The target is a putative pre-16S rRNA nuclease from the Bacteroidota/Chlorobiota group.

Target sequence: MGRIMCFDYGSKRIGVAVTDELRIISSPLATCPSNEIFDFITTYLIDHVVNKFIVGMPIDMRGKNTHATNPTKDFINKLKKKYSHISIDTYDERLTSRIAKDAILLMGKNKKYRRNKSNIDKISASIILQSYLKRNEL

Starting nanobody, numbered sequentially along the chain: QWQLVESGGGLVQAGGSLRLSCTASGFTLRDRVVGWYRQTAGNEREWVAFILLPGLTVYADSVKGRFTISRDNAKNTVYLQMNSLKPEDTAVYYCATPDDRRPGSISWGQGTPVTVSS

Structure prediction before any mutation:
């Protein structure tokens, strides 16, 4: 099986996580500046098989778009154009938002970890991806 | 009462093992983010391990490969299995989880001391 790569999109930084080849466990991979994300993906694909992308979709609790929804859709469209042979799914961030908020709160109690915000972003991507994997095992 | 209680600390020789327990009363640890931290005298608490979801755990570099965090929902307990202990692992160990009664705050246990002798 090929890996799944998941993105927690942001306008400045994108959190990235990947599964193992058997799609059992998600792991944080990187936090990438948004303007470097496609170079990052292309470089990763040289040495690794990825056959699915997951993008977290920011939707409010009523199912309505937020300010981040349209930029995230634009990112998805660019992924489709650049990697047309890789399937793309979205995952509703409301299904993971409580766990992500809790993780950020706990990590923020370590001063060194708070000042390294890249760990927070890639952990958020891992939470999205692990929740997606758990959903598919039902 | 809403509380976390750590146990399992003690004195152990370098290379040995200990299993720490964090048991909740008054609430469930099921599906919660739970962290282990440690603190040496004169220093800030440092994170050691988090359990976020089944199969999703995160470790500090200094303990990766030696420590394992796990959860037993039937016992309402989170464990920290510590193997290949080093004198540098000597600390008071705390578990923590967000406090539902006070949004934005953390509930801490009272801590369990671990001493690793050379």
């Amino acid at each position: 099986m090929g890996r799944i790569m998941c993105f927690d999109y942001g306008s400045k930084r994108i959190g990235v996580a990947v599964t193992d080849e058997l799609r059992i466990i998600s792991s944080p991979l990187a936090t990438c500046p948004s303007n470097e994300i496609f170079d990052f993906i292309t470089t990763y694909l040289i040495d690794h098989v990825v056959n699915k992308f997951i993008v977290g979709m920011p939707i409010d609790m009523r199912g309505k778009n937020t300010h981040a929804t349209n930029p995230t859709k634009d990112f998805i469209n660019k992924l489709k154009k650049k990697y047309s042979h890789i399937s793309i799914d979205t995952y509703d961030e409301r299904l993971t938002s409580r766990i992500a908020k809790d993780a950020i709160l706990l990590m923020g109690k370590n001063k060194k970890y708070r000042r390294n915000k890249s760990n927070i972003d890639k952990i958020s991507a891992s939470i999205i991806l692990q929740s997606y994997l758990k959903r598919n095992e039902l | 009462q809403w509380q976390l209680v750590e146990s399992g600390g003690g004195l152990v020789q370098a290379g040995g093992s200990l299993r720490l327990s964090c048991t909740a009363s008054g609430f469930t640890l099921r599906d919660r983010v739970v962290g282990w931290y440690r603190q040496t005298a004169g220093n800030e608490r440092e994170w050691v391990a988090f359990i976020l979801l089944p199969g999703l755990t995160v470790y500090a570099d200094s303990v990766k490969g030696r420590f394992t965090i796990s959860r037993d929902n039937a016992k309402n307990t989170v464990y920290l299995q510590m193997n290949s202990l080093k004198p540098e692992d000597t600390a008071v160990y705390y578990c923590a989880t967000p406090d539902d009664r006070r949004p934005g705050s953390i509930s801490w246990g009272q801590g369990t001391p671990v001493t690793v002798s050379s």

All structures and binding outcomes here are computed predictions, with no measurements behind them.

## Variant 1: position 104

The first swap takes the binder's glycine 104, which grazes the target's Leu105, to isoleucine. Predicted binding is essentially unchanged, so the starting design remains the incumbent. Isoleucine also only grazes Leu105, apparently finding little use for its extra bulk.

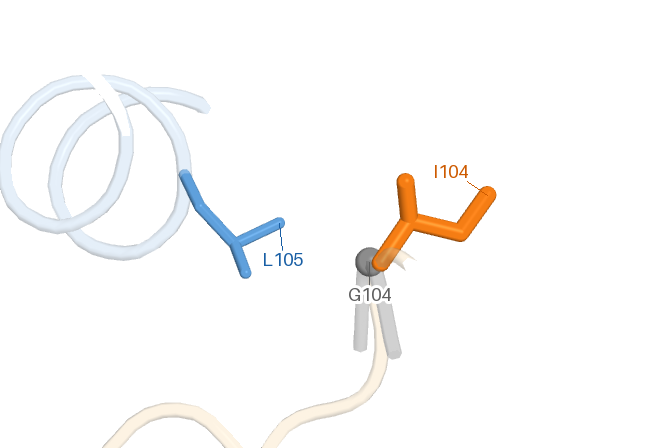
Glycine 104 to isoleucine near target Leu105, with the old residue gray, the new one orange and the target blue. These views use one predicted model apiece and draw its polar contacts as dashes; the text follows the consensus of the predictions, so the two can differ.

## Variant 2: position 106

Isoleucine 106, resting against the target's Leu105, Leu106 and Lys109, goes to tryptophan. This variant is predicted to bind worse. It has no reliable bound model, though one possibility is that the rings need too much room.

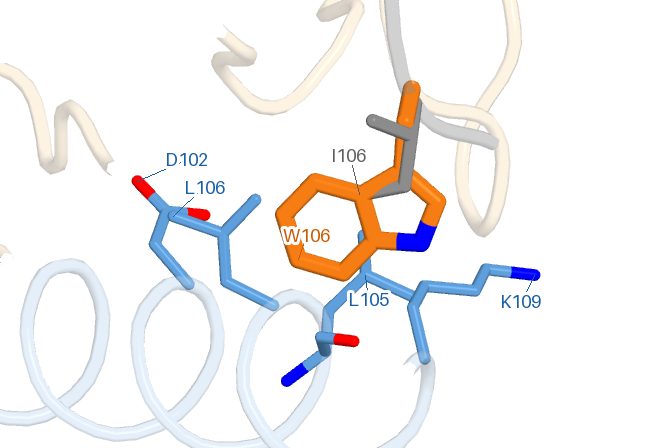
Isoleucine 106 to tryptophan, overlaid on the earlier pose, with target Asp102, Leu105, Leu106 and Lys109.

## Variant 3: position 31

Aspartate 31, whose backbone hydrogen-bonds to target Arg98, changes to lysine. The result is predicted to bind better and becomes the incumbent. Lys31 trades that bond for contact with target Leu138, while the binder's Leu52 and Leu53 pick up target Ile99 and Ser131, respectively. The added packing may outweigh the lost bond.

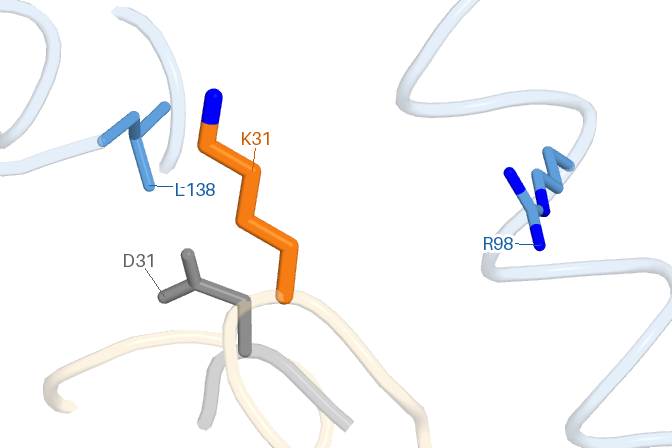
Aspartate 31 to lysine, with target Arg98 and Leu138.

## Variant 4: positions 54 and 104

Proline 54 goes to threonine and glycine 104 to valine. The proline's backbone hydrogen-bonds to target Gln130; the glycine skims target Leu105. Predicted binding is far worse, with no dependable pose. Since position 104 tolerated isoleucine, losing proline's rigidity is the likelier cause, though it is not tested alone.

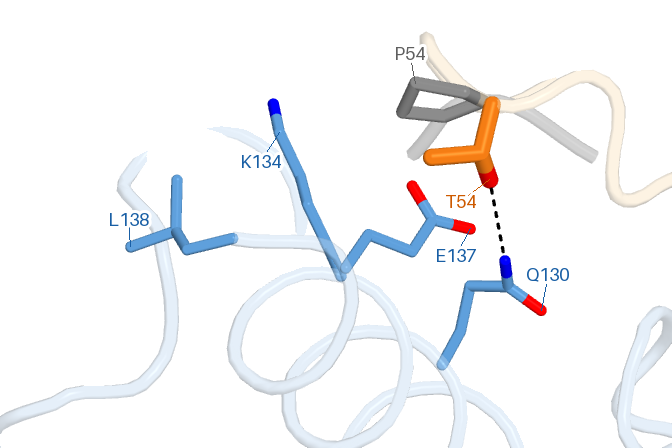
Proline 54 to threonine, with target Gln130, Lys134, Glu137 and Leu138.

## Variant 5: positions 32 and 98

Next come arginine 32 to asparagine and proline 98 to alanine. The arginine has no lasting partner, while the proline meets target Asp102, Leu105 and Leu106. The pair is predicted to bind better, and both swaps carry forward. Asn32 also lacks a steady partner, Ala98 keeps only Asp102, and binder Leu53 gains target Leu138. These contacts do not reveal which swap helps.

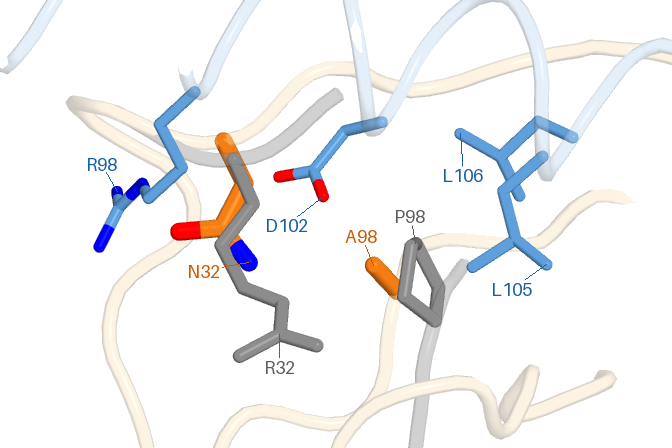
Proline 98 to alanine and arginine 32 to asparagine, with target Arg98, Asp102, Leu105 and Leu106.

## Variant 6: position 105

The binder's serine 105, which just brushes the target's Leu105, changes to glycine. The variant is predicted to bind far worse. Glycine keeps that faint contact, but binder Val33 loses target Ala103. A more flexible backbone might unsettle the CDR3 loop and its neighbors.

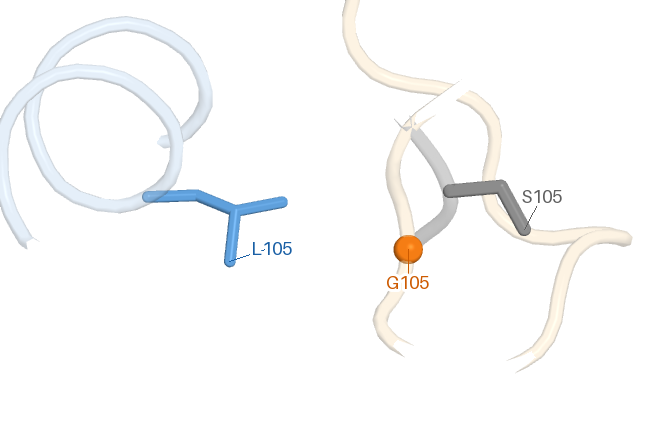
Serine 105 to glycine beside target Leu105.

## Variant 7: positions 53 and 104

Leucine 53 goes to phenylalanine and glycine 104 to lysine. The leucine nestles among target Ile99, Ile127, Gln130, Ser131 and Leu138, whereas the glycine hardly reaches target Leu105. Far worse binding is predicted, and no convincing pose emerges. A rigid ring may not fit the leucine's niche, although the lysine could contribute.

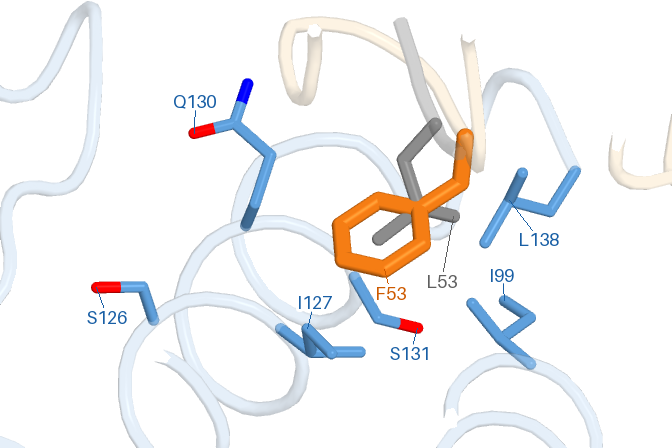
Leucine 53 to phenylalanine, overlaid on the earlier pose, with target Ile99, Ile127, Gln130, Ser131 and Leu138.

## Variant 8: positions 50 and 56

Phenylalanine 50, lying against target Leu106 and Met107, changes to tryptophan; leucine 56, against target Ile127 and Gln130, changes to methionine. This combination is predicted to bind much worse. Met56 adds target Ser126, but Trp50 keeps only Met107. Binder Trp47 loses target Met107, binder Leu53 loses target Leu138, and binder Asp100 approaches the like-charged target Asp102. The replacements may be nudging the wider interface out of register.

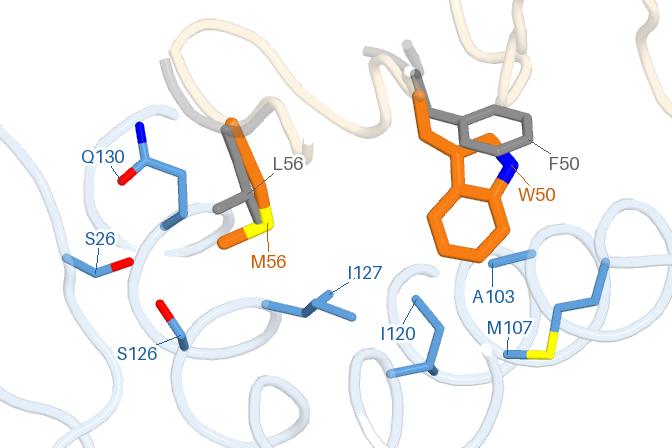
Leucine 56 to methionine and phenylalanine 50 to tryptophan, with target residues including Met107, Ser126, Ile127 and Gln130.

## Variant 9: positions 55 and 97

The swaps are glycine 55 to histidine and threonine 97 to leucine. The glycine lightly touches target Ile25 and Gln130, and the threonine grazes target Leu106. Binding is predicted to be far worse. With no trustworthy pose, the cause is uncertain, but CDR2 may need a backbone shape that glycine adopts most easily.

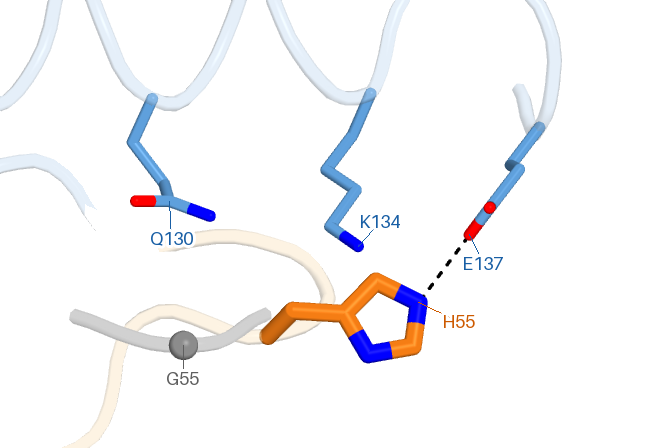
Glycine 55 to histidine, with target Gln130, Lys134 and Glu137.

## Variant 10: positions 30 and 54

Arginine 30 goes to glutamine and proline 54 to serine. The arginine hydrogen-bonds to the backbone of target Glu137; the proline bonds to target Gln130 and leans on Lys134 and Leu138. The variant is predicted to bind worse. It docks differently, leaving Gln30 without a steady partner and Ser54 just brushing target Pro28. Either original residue may help orient the nanobody.

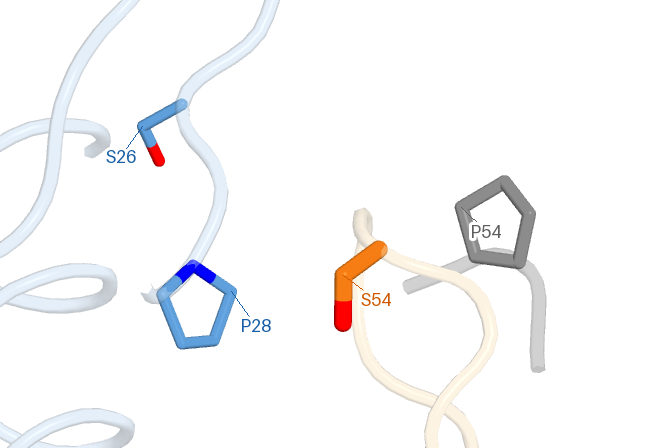
Proline 54 to serine, with the old binder overlaid on the new pose, near target Ser26 and Pro28.

## Variant 11: positions 55 and 98

Glycine 55, skimming target Ile25 and Gln130, changes to arginine, and alanine 98, against target Asp102, returns to proline. The prediction is much worse binding. Arg55 settles against target Ile25 and Pro98 adds target Leu106. Despite further gains elsewhere, binder Leu52 loses target Ile99, and binder Leu53 loses target Ser131 and Leu138, suggesting that this CDR2 packing matters more.

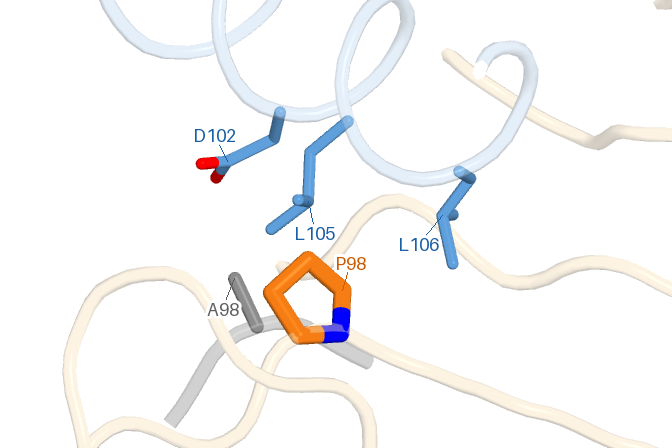
Alanine 98 to proline, with target Asp102, Leu105 and Leu106.

## Variant 12: positions 31 and 58

Lysine 31 goes to asparagine and valine 58 to isoleucine. In the incumbent, the lysine only grazes target Arg98 and Leu138, as the valine does target Met107 and Ile123. Predicted to bind better, this variant takes over. Asn31 touches Leu138 and hydrogen-bonds to Arg98 through its backbone, binder Asn32 also bonds to Arg98, and Ile58 reaches Met107. Both the polar pairing and the longer hydrophobic side chain plausibly help.

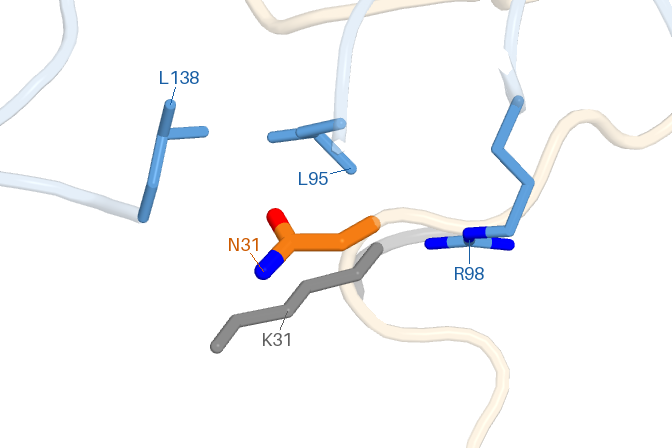
Lysine 31 to asparagine, with target Leu95, Arg98 and Leu138.

## Variant 13: position 98

Alanine 98, which sits against target Asp102, changes to tyrosine. The variant is predicted to bind far worse and cannot be placed reliably. There is probably too little space beside the target helix for an aromatic ring.

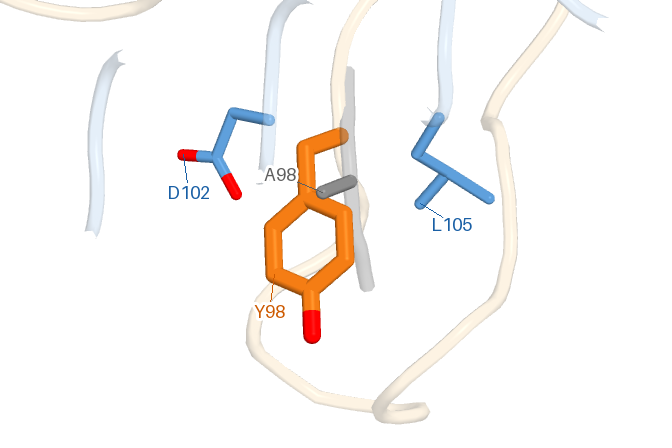
Alanine 98 to tyrosine, with target Asp102 and Leu105.

## Variant 14: position 56

Leucine 56, in contact with target Ile127 and Gln130, goes to isoleucine. Predicted binding becomes far worse. Ile56 keeps only Gln130, binder Arg30 and Pro54 lose their hydrogen bonds to the target, and binder Asn31 loses target Leu138. Branching closer to the backbone may shift how the whole loop sits.

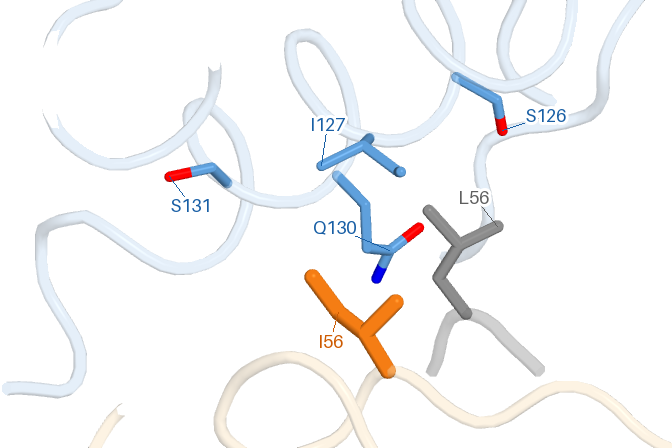
Leucine 56 to isoleucine, with target Ser126, Ile127, Gln130 and Ser131.

## Variant 15: positions 56 and 105

Leucine 56, on target Ile127 and Gln130, now goes to aspartate, while serine 105, grazing target Leu105, goes to arginine. The pair is predicted to bind much worse. The nanobody repositions, with Asp56 against target Ile123 and Arg105 lacking a stable partner. A charge likely suits the oily Ile127 surface poorly, but either swap could be responsible.

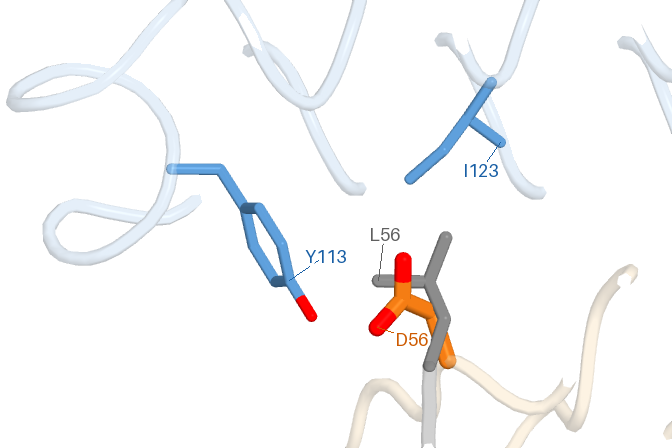
Leucine 56 to aspartate, with the old binder overlaid on the new pose, near target Tyr113 and Ile123.

## Variant 16: position 56

The same leucine 56, on target Ile127 and Gln130, changes to phenylalanine. This one is predicted to bind worse. The ring keeps both partners and adds target Ile123 and Ser126, so the contacts alone do not explain the decline.

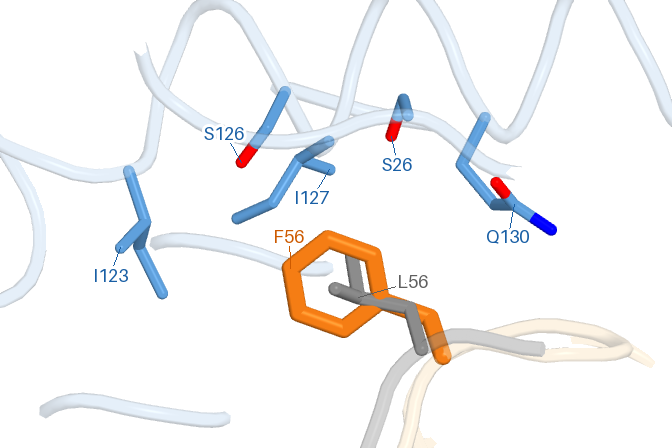
Leucine 56 to phenylalanine, with target Ile123, Ser126, Ile127 and Gln130.

## Variant 17: positions 31 and 106

Asparagine 31 returns to aspartate, and isoleucine 106 goes to leucine. The asparagine engages target Arg98 and Leu138; the isoleucine covers target Leu105 and Leu106. The variant is predicted to bind far worse. The new leucine keeps both partners, but Asp31 merely brushes Arg98. Despite some new packing elsewhere, binder Arg30 loses its hydrogen bond and binder Val33 loses target Ala103 and Leu106. A loosened CDR1 may be the cost, whichever swap causes it.

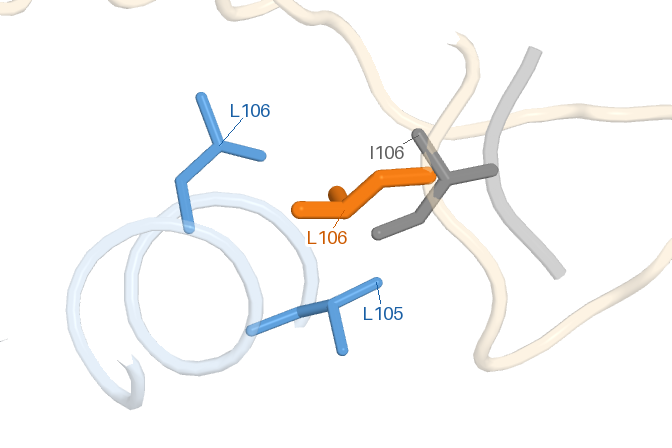
Binder isoleucine 106 to leucine, with target Leu105 and Leu106.

## Variant 18: positions 33 and 106

Valine 33 changes to isoleucine and isoleucine 106 to methionine. The valine fits among target Ile99, Asp102, Ala103 and Leu106, and the isoleucine lies on target Leu105 and Leu106. Worse binding is predicted. In an altered pose, Ile33 meets target Ile99 and Ala100, and Met106 meets target Arg98 and Ile99. Perhaps the original arrangement cannot accommodate the new shapes.

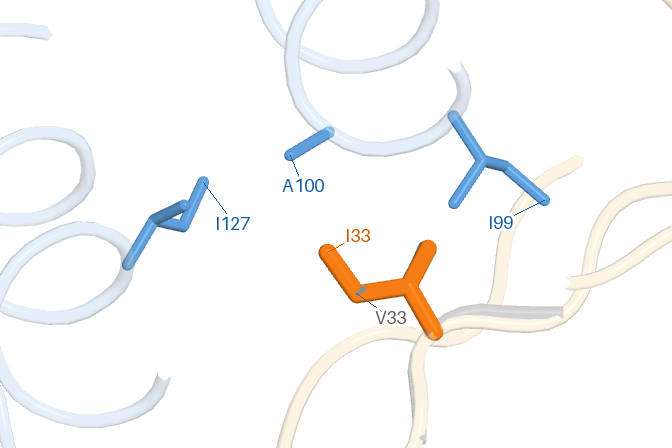
Valine 33 to isoleucine, with the old binder overlaid on the new pose, near target Ile99, Ala100 and Ile127.

## What the predictions favor

The best design is variant 12, which is predicted to bind far better than the start and has a confidently modelled interface. It carries aspartate 31 to asparagine, arginine 32 to asparagine, valine 58 to isoleucine and proline 98 to alanine.

Final sequence: QWQLVESGGGLVQAGGSLRLSCTASGFTLRNNVVGWYRQTAGNEREWVAFILLPGLTIYADSVKGRFTISRDNAKNTVYLQMNSLKPEDTAVYYCATADDRRPGSISWGQGTPVTVSS

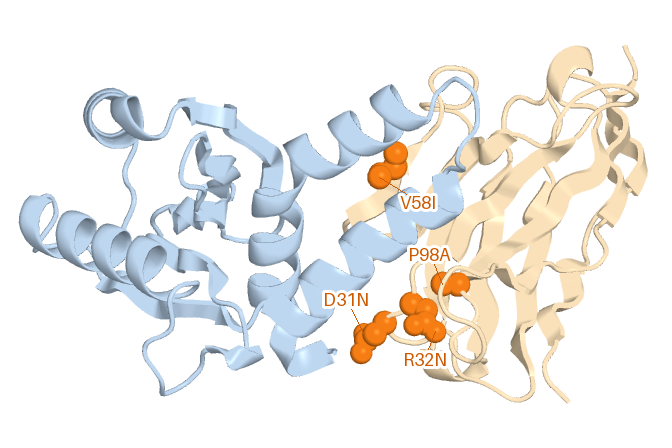
The final complex, with the target pale blue, the binder pale orange and side chains that differ from the start as orange spheres.

The predictions favor closely fitted hydrophobic side chains against the target's helices. The binder's Leu52, Leu53 and Leu56 cover the patch around target Ile99, Ile127 and Gln130. Its Val33, Trp47, Phe50, Ile58 and Ile106 line the target stretch from Ile99 to Met107, with a small Ala98 against target Asp102.

Hydrogen bonds complete the modelled interface. Neutral, polar asparagines at binder positions 31 and 32 engage target Arg98, the first through its backbone. Binder Arg30 and Tyr37 reach the target backbone at Glu137 and Leu106, respectively, and the backbone of binder Pro54 bonds to target Gln130.

The predictions argue against large aromatics at binder positions 98 and 106, glycine at 105, and every replacement tried for Leu56, even isoleucine. They also favor keeping the binder's Leu53, Pro54 and Gly55, though that evidence comes from paired swaps. On this surface, preserving the existing fit appears to matter more than adding bulk.